# Side-chain swaps in a minibinder against an ASCH domain protein

## The starting design

The starting design is a 74-residue minibinder that rests its third helix against an ASCH domain-containing protein from Polyporales.

Target sequence: MPPSRNRNHRIEKSDRASPQSPSSHASTSRSSRGSRQNASGRVFTDVILTIKPVYAGLIRKREKNHEFRGYRLRAGVQRLWLYESSPVCALTCLIETAAPKVPGEICDPSGIGNDEFDAGQSASYAYPILGLFTLGQPVSRVEMKARFGVYAPQGYCYAKEQLLTGLPLDVMDRSF

Starting binder sequence: QYELKLNERQKEVAKILLRLLRRGLISKREFFKLFSKVNPSFSDLSIGDDDEIDDQDEILMRWFIKKMRKAVNQ

Modelled complex:
């Protein structure tokens, strides 16, 4: 953006967006067409991840204690909501996490994959699994979109406020 | 504390597949595709023909192969 379209230059962008922040008059639906506000509904503390059911099972057994990914999530992410892929095809649980580790930093041979990660064999980041909450009922892909405005990502996506409000942690079963 | 338990047929199949893998005649993905035919609990790791292997799959496939090597010798 080094220099502008109709606003001068500047970037950013500058910029822009005053217009309709004020359309805040829309209480639950901020887009002009009845859709909910998209970017304004995202939260950056919670991420939805797609995971294979076999790996989710290892987390439930407490044998997998790190989640390995090739990407760095934004600082401040505290929770990873797990959408289990086929044949489960549902959001089933979430894990508490913290800042990721890089190869060489896990140093825990008791967790599956940890030595391989520390040897630099694949993945750049390991997110510690500090706690596990199970949803009272799995949430299908259709329900995720219809009720919470979120979708099953191929990799990851940030959650929306509707998800946190609709499925608060205090009504989930904490496994650890 | 994960322990991989294999029955005798599964051990025999695993030994053959591990030999093929060591000789470069099959890939890790092919290993799990073939092994899942005698141990369906590995079917998730046999991901279809699209070759969508992510970083976590690579780490965990290596880990499982290491465990398989130990299990066939018991």
């Amino acid at each position: 953006m080094p220099p502008s379209r109709n606003r001068n230059h500047r970037i950013e962008k500058s910029d822009r967006a005053s217009p309709q922040s004020p359309s805040s008059h829309a209480s639950t639906s901020r887009s002009s067409r009845g859709s909910r506000q998209n970017a304004s509904g995202r939260v950056f503390t919670d991420v939805i991840l797609t995971i294979k059911p076999v790996y989710a099972g290892l987390i439930r057994k407490r044998e997998k204690n790190h989640e390995f990914r090739g990407y760095r999530l934004r600082a401040g992410v505290q929770r990873l909501w797990l959408y289990e892929s086929s044949p489960v095809c549902a959001l089933t649980c979430l894990i508490e996490t913290a800042a990721p580790k890089v190869p060489g930093e896990i140093c825990d041979p008791s967790g599956i994959g940890n030595d391989e990660f520390d040897a630099g064999q694949s993945a750049s980041y390991a997110y510690p699994i500090l706690g596990l909450f199970t949803l009272g009922q799995p949430v299908s892909r259709v329900e995720m979109k219809a009720r919470f405005g979120v979708y099953a990502p191929q990799g990851y996506c940030y959650a929306k406020e509707q998800l946190l409000t609709g499925l608060p942690l205090d009504v989930m079963d904490r496994s650890f | 504390q994960y322990e991989l338990k294999l029955n005798e047929r599964q051990k025999e199949v695993a030994k053959i597949l591990l030999r093929l893998l060591r000789r470069g005649l099959i890939s890790k993905r092919e290993f799990f595709k073939l092994f899942s035919k005698v141990n369906p609990s590995f079917s998730d790791l046999s991901i279809g023909d699209d070759d969508e292997i992510d970083d976590q799959d690579e780490i965990l496939m290596r880990w499982f192969i290491k465990k398989m090597r130990k299990a066939v010798n018991q």

All structures and binding outcomes here are computed predictions, not measurements.

On that helix, binder Q56 and D57 make polar contacts, while I59, L60 and W63 cover a largely nonpolar surface that includes target Y55, F68, I112, G113 and F117. Binder K66 pairs with target E116, and loop residue D44 meets target V54. Each design below is made from the best so far, called the parent, and compared with it.

## Design 1: L45->W, Q56->F, D57->Q, L60->W

The variant with L45->W, Q56->F, D57->Q and L60->W shows greatly reduced predicted binding. In the parent, all four positions touch target Y55, and binder D57 forms a salt bridge with target K52. The variant has no reliable placement, so crowding and lost charge pairing are only plausible explanations.

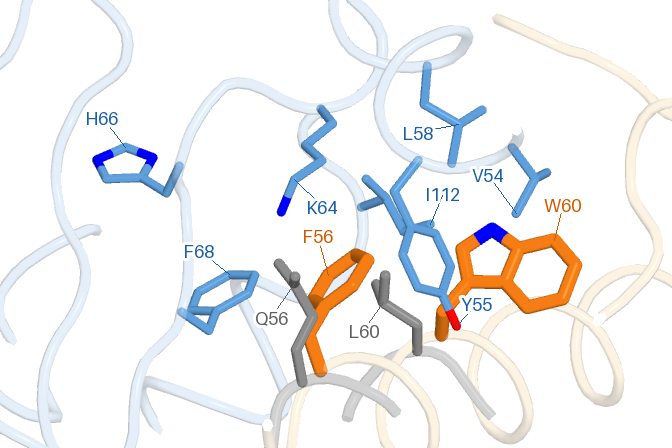
Q56->F and L60->W near target Y55, K64 and F68, with old side chains gray, new ones orange and target residues blue. Here and below, any dashes link polar atoms that lie close in one sampled model; the text goes by what most predictions agree on, which may be fewer bonds.

## Design 2: Q56->N, D57->N, I59->V, R62->L

Together, Q56->N, D57->N, I59->V and R62->L are predicted to make the binder far inferior to the parent. Binder Q56 originally hydrogen-bonds to target K64, E67 and the F68 backbone, and the shorter asparagine may not reach them. With no dependable new structure, no single swap can be blamed.

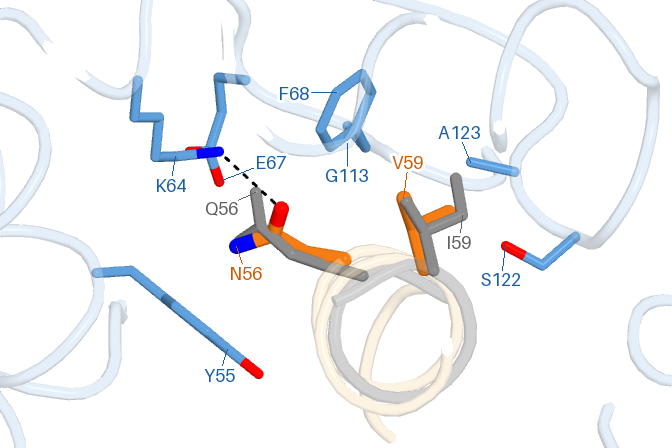
Q56->N and I59->V beside target K64, E67, F68 and S122.

## Design 3: L45->Q, D55->M, D57->T, L60->I

Carrying L45->Q, D55->M, D57->T and L60->I, the binder is expected to bind much worse than the parent. The swaps remove the aspartates that bond to target S122 and K52, which may leave the helix poorly anchored. Where the variant would sit is unresolved.

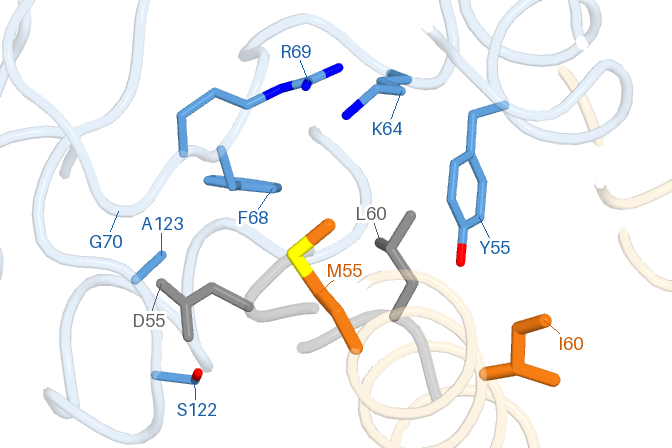
D55->M and L60->I laid onto the parent's pose, near target Y55, F68 and S122.

## Design 4: D44->N, I47->P, E58->P, K66->E

Following D44->N, I47->P, E58->P and K66->E, the modelled complex is far less stable. No trustworthy arrangement emerges, but chemistry suggests two hazards: proline at binder position 58 may disturb the helix, and glutamate at 66 could repel target E116, which lysine attracts.

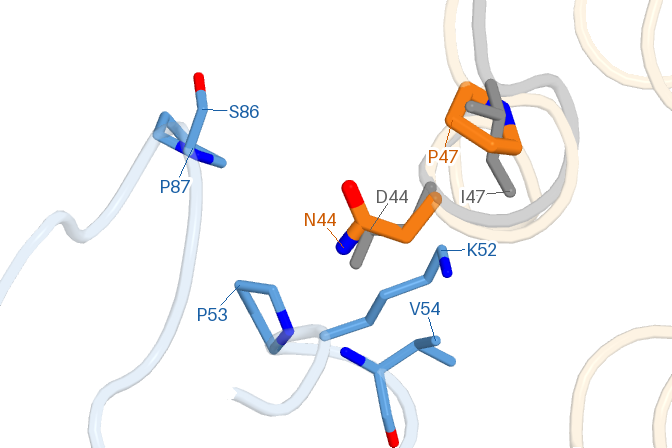
D44->N and I47->P overlaid on the parent's pose, by target K52, P53 and V54.

## Design 5: W63->F

Under W63->F, the predicted affinity moves upward. Phenylalanine lies against target I112, G113 and E116, just as tryptophan does, while binder Y2 loses contact with target E63. The smaller ring may fit more comfortably, though the contacts do not explain the gain. This design becomes the parent.

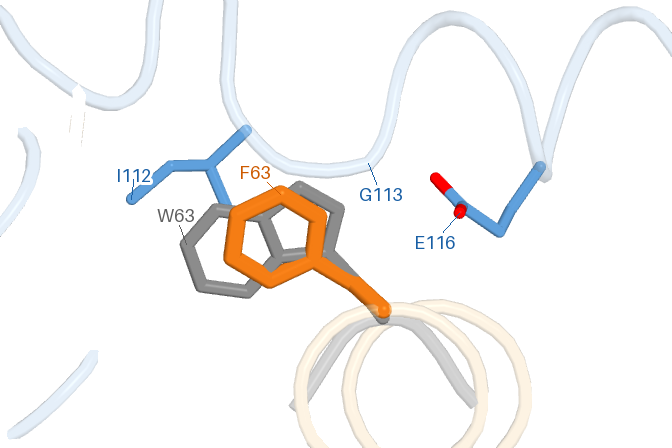
W63->F against target I112, G113 and E116.

## Design 6: S41->E

The S41->E variant shows essentially unchanged predicted binding. This loop serine has no lasting target contact, and glutamate only grazes target V54. Elsewhere, the backbone of binder D44 gains a hydrogen bond to target K52, and binder L60 leaves target F68. The swap is not kept.

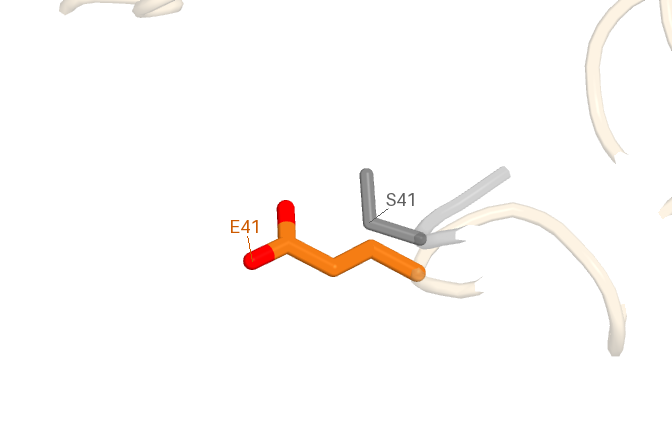
S41->E, with no target residue near enough to draw.

## Design 7: Q56->W

For binding the target, Q56->W is predicted to leave the binder far inferior to the parent. Tryptophan is bulky and cannot reproduce glutamine's hydrogen bonds to target K64, E67 and the F68 backbone. Either feature could explain why the variant finds no convincing position.

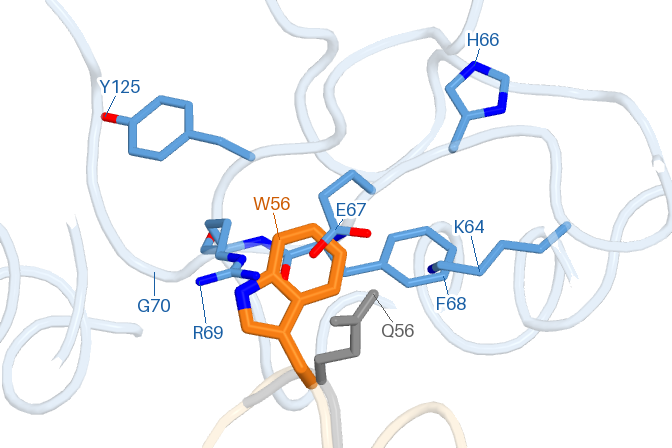
Q56->W laid onto the parent's pose, among target K64, E67, F68 and R69.

## Design 8: D44->E

Carrying D44->E, the binder is expected to bind much like the parent. The longer acid still touches target V54 and hydrogen-bonds to its backbone. It also reaches target P53, and the binder's pose shifts. Added contact brings no clear benefit here, so the parent stays.

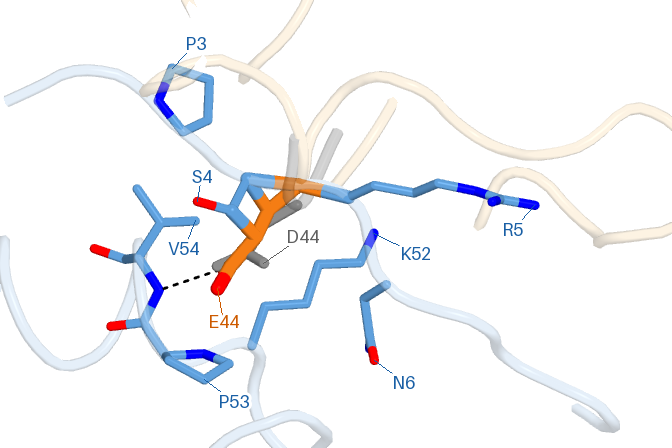
D44->E beside target K52, P53 and V54.

## Design 9: L45->M, D55->G, D57->N, R62->P

Following L45->M, D55->G, D57->N and R62->P, the computed complex is much less stable. Glycine and proline both tend to weaken helices, and asparagine cannot form the salt bridge to target K52. Any of these could contribute, but the bound geometry is too uncertain to inspect.

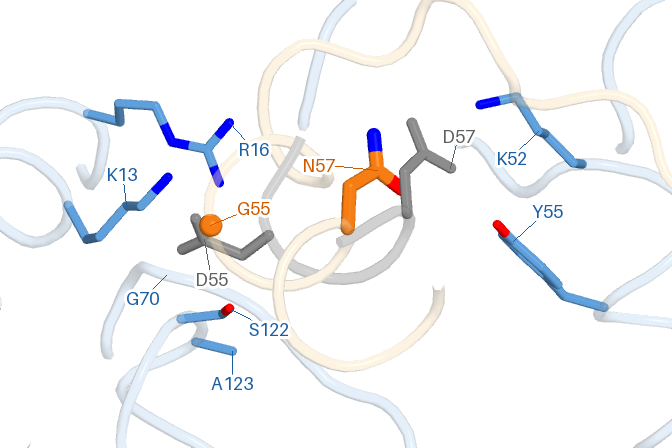
D55->G and D57->N superimposed on the parent's pose, near target K52, Y55, G70 and S122.

## Design 10: D44->E, L45->I, I59->V, L60->P

Under D44->E, L45->I, I59->V and L60->P, the predicted affinity drops sharply. No clear binding mode remains. Since D44->E is tolerated alone, suspicion falls on the others, especially the proline, which replaces a helical leucine nestled against target Y55, F68 and I112.

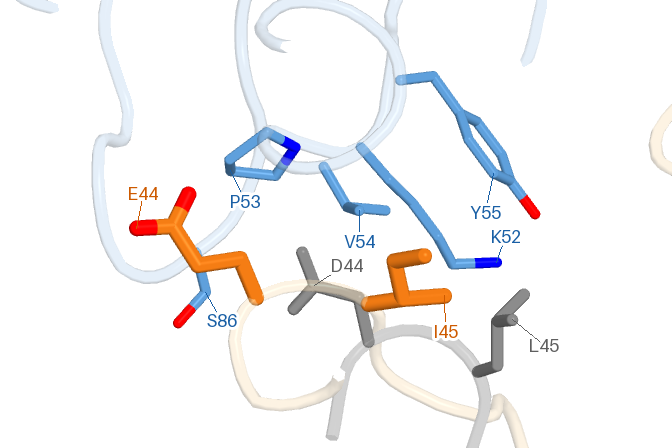
D44->E and L45->I laid onto the parent's pose, by target P53, V54 and Y55.

## Design 11: Q56->F

The Q56->F variant shows greatly reduced predicted binding. This isolates one swap from design 1, and it alone prevents a reliable placement. Although target Y55 and F68 offer aromatic neighbours, a ring apparently cannot make up for glutamine's polar contacts.

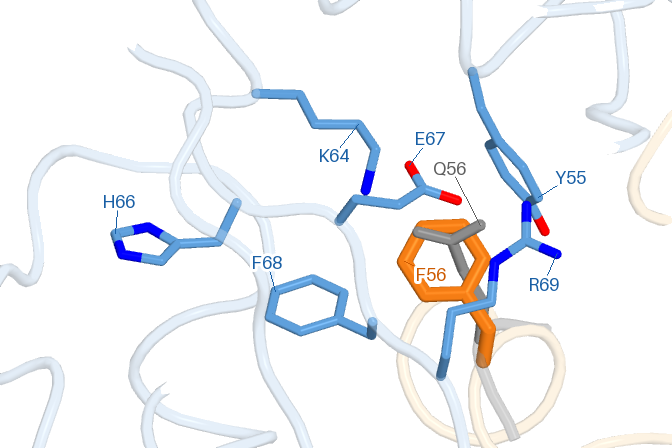
Q56->F overlaid on the parent's pose, among target Y55, K64, E67 and F68.

## Design 12: L60->M

In modelled binding, L60->M makes the binder superior to the parent. Methionine keeps leucine's contacts with target Y55 and I112 but gives up target F68. Its flexible, unbranched chain may settle more easily, though the contacts alone do not account for the improvement. The swap joins F63 in the new parent.

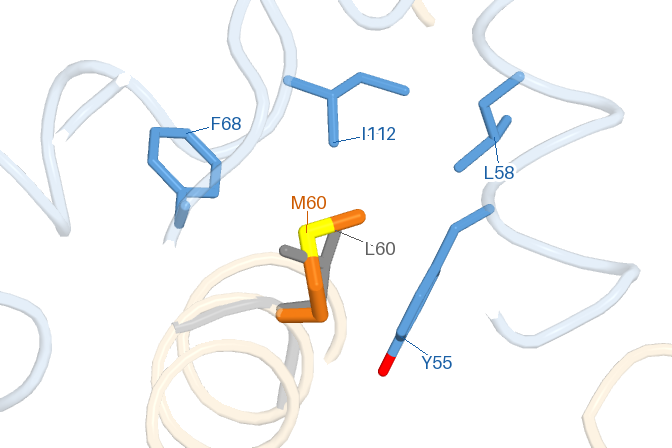
L60->M with target Y55, L58, F68 and I112.

## Design 13: Q56->R

Carrying Q56->R, the binder is predicted to bind far worse than the parent. Its placement is uncertain, but arginine would bring a long, positive side chain toward target K64 and R69. Being polar seems insufficient here if size or charge is unsuitable.

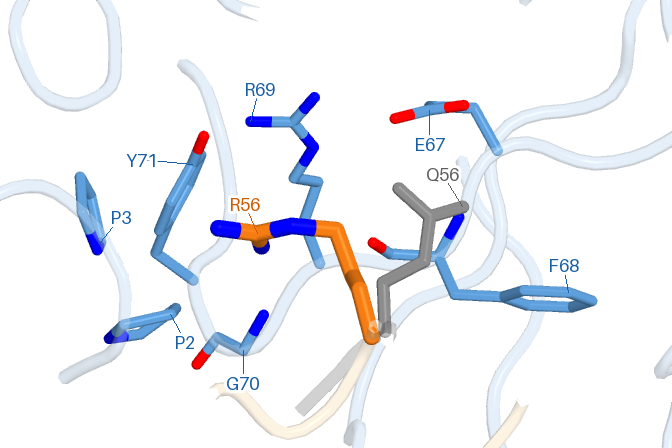
Q56->R laid onto the parent's pose, near target E67, F68 and R69.

## Design 14: D57->Y

Following D57->Y, the modelled complex is far less stable. Binder D57 forms a salt bridge with target K52 and a hydrogen bond with target Y55, whereas the variant has no dependable bound structure. Tyrosine removes the charge and adds bulk, and either may be responsible.

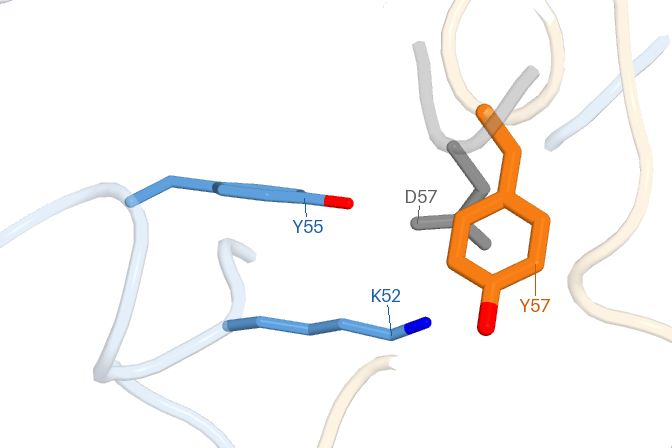
D57->Y superimposed on the parent's pose, beside target K52 and Y55.

## Design 15: Q56->E, E58->R, R62->N, K66->R

Under Q56->E, E58->R, R62->N and K66->R, the computed affinity rises. Binder E56 trades glutamine's hydrogen bonds and its contact with target F68 for salt bridges to target K64 and R69, despite lying near the negative target E67. Binder R58, N62 and R66 keep their predecessors' target partners: S122, Q121 and E116, respectively.

Elsewhere, binder D55 gains a hydrogen bond to target S122, and binder I59 reaches target E116. The new salt bridges are an attractive explanation, but no swap is isolated. All four pass into the new parent.

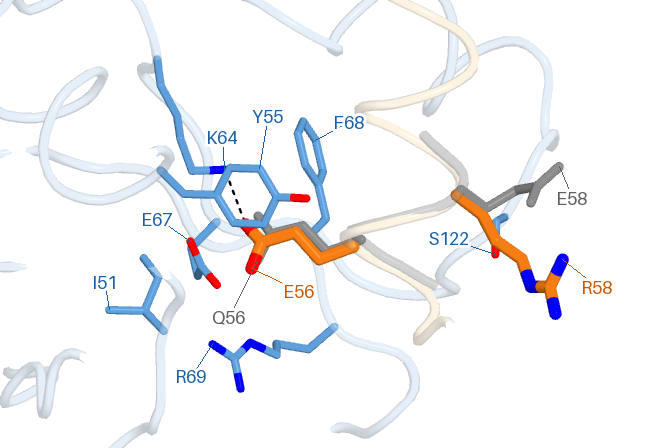
Q56->E and E58->R with target K64, E67, R69 and S122.

## Design 16: E56->R

The E56->R variant shows much weaker predicted binding. Arginine hydrogen-bonds to the backbone of target T50, but loses the salt bridges and lies against the positive target R69. Binder R29 also comes near target K52. Exchanging attraction for repulsion probably outweighs the new bond.

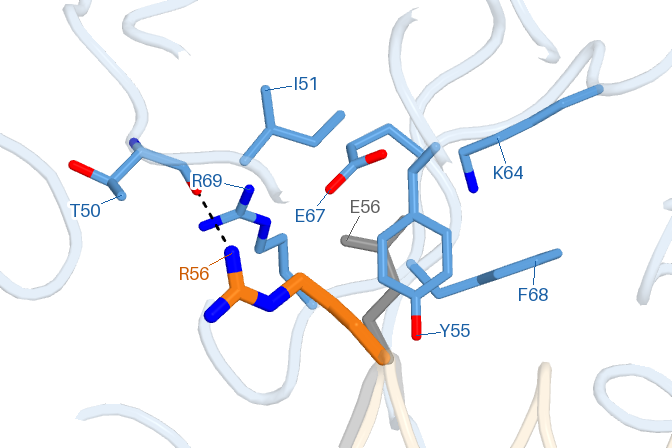
E56->R among target T50, K64, E67 and R69.

## Design 17: Y2->L, E52->D, E56->Q, R66->L

Together, Y2->L, E52->D, E56->Q and R66->L are expected to make the binder far inferior to the parent. Binder position 2 still touches target I112, and binder position 52 still lacks a steady partner. Binder Q56 returns to hydrogen bonding, while L66 only brushes target E116. Losing the salt bridges at both positions is a plausible cause, though the effects cannot be separated.

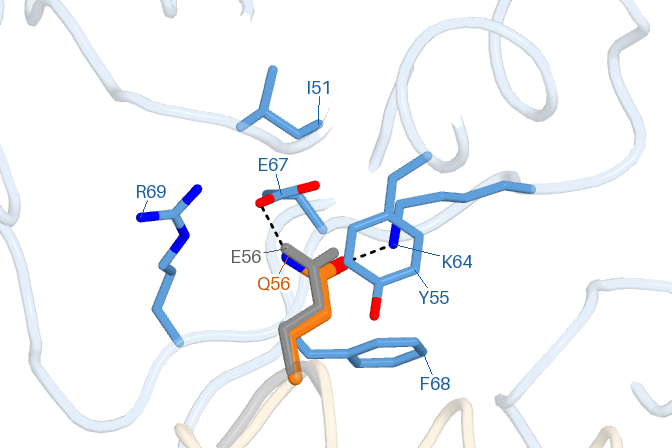
E56->Q near target Y55, K64, E67 and R69.

## Design 18: D44->Q

Carrying D44->Q, the binder is predicted to bind better than the parent. Glutamine preserves the contacts with target V54, adds target P53, and hydrogen-bonds through its own backbone to target K52. Designs 8 and 6 each gain one of these contacts without benefit, so their combination, or the neutral side chain, may be what helps. The swap is kept.

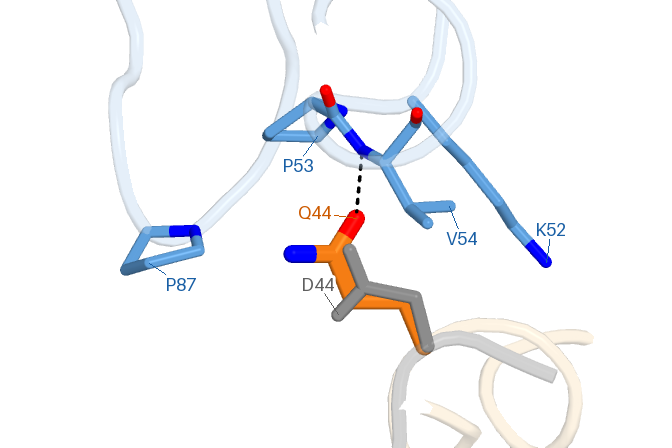
D44->Q beside target K52, P53, V54 and P87.

## The resulting binder

Design 18 is the best overall, with this sequence: QYELKLNERQKEVAKILLRLLRRGLISKREFFKLFSKVNPSFSQLSIGDDDEIDDEDRIMMNFFIRKMRKAVNQ

It carries D44->Q, Q56->E, E58->R, L60->M, R62->N, W63->F and K66->R. Its predicted binding is far better than the starting design's, and its interface is modelled with confidence.

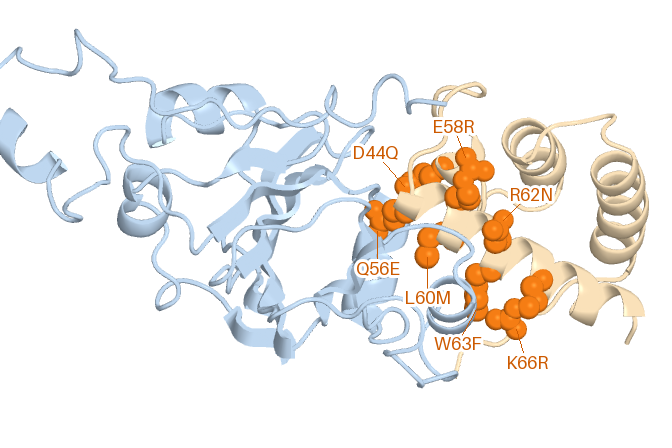
The whole final complex, with the target pale blue, the binder pale orange and side chains that differ from the start as orange spheres.

## What this target wants from a binder

The predictions favor a helix anchored by modestly sized polar side chains at binder positions 56 and 57. Glutamine serves at 56, and the best design uses glutamate to pair with target K64 and R69. Aspartate at 57 suits target K52 and Y55. Every design replacing it fares much worse, although only tyrosine is tested alone.

Further along, the predictions favor nonpolar side chains around target Y55, F68 and I112: methionine over leucine at binder position 60, and phenylalanine over tryptophan at 63. Isoleucine at 59 and a positive residue at 66, facing target E116, persist in every parent, though neither is tested in isolation. In the binder's loop, glutamine at 44 is preferred to either acid.

The clearest things to avoid are aromatic rings or arginine at 56 and tyrosine at 57. Combined swaps also caution, less directly, against proline in the contact helix and against removing the positive charge at 66.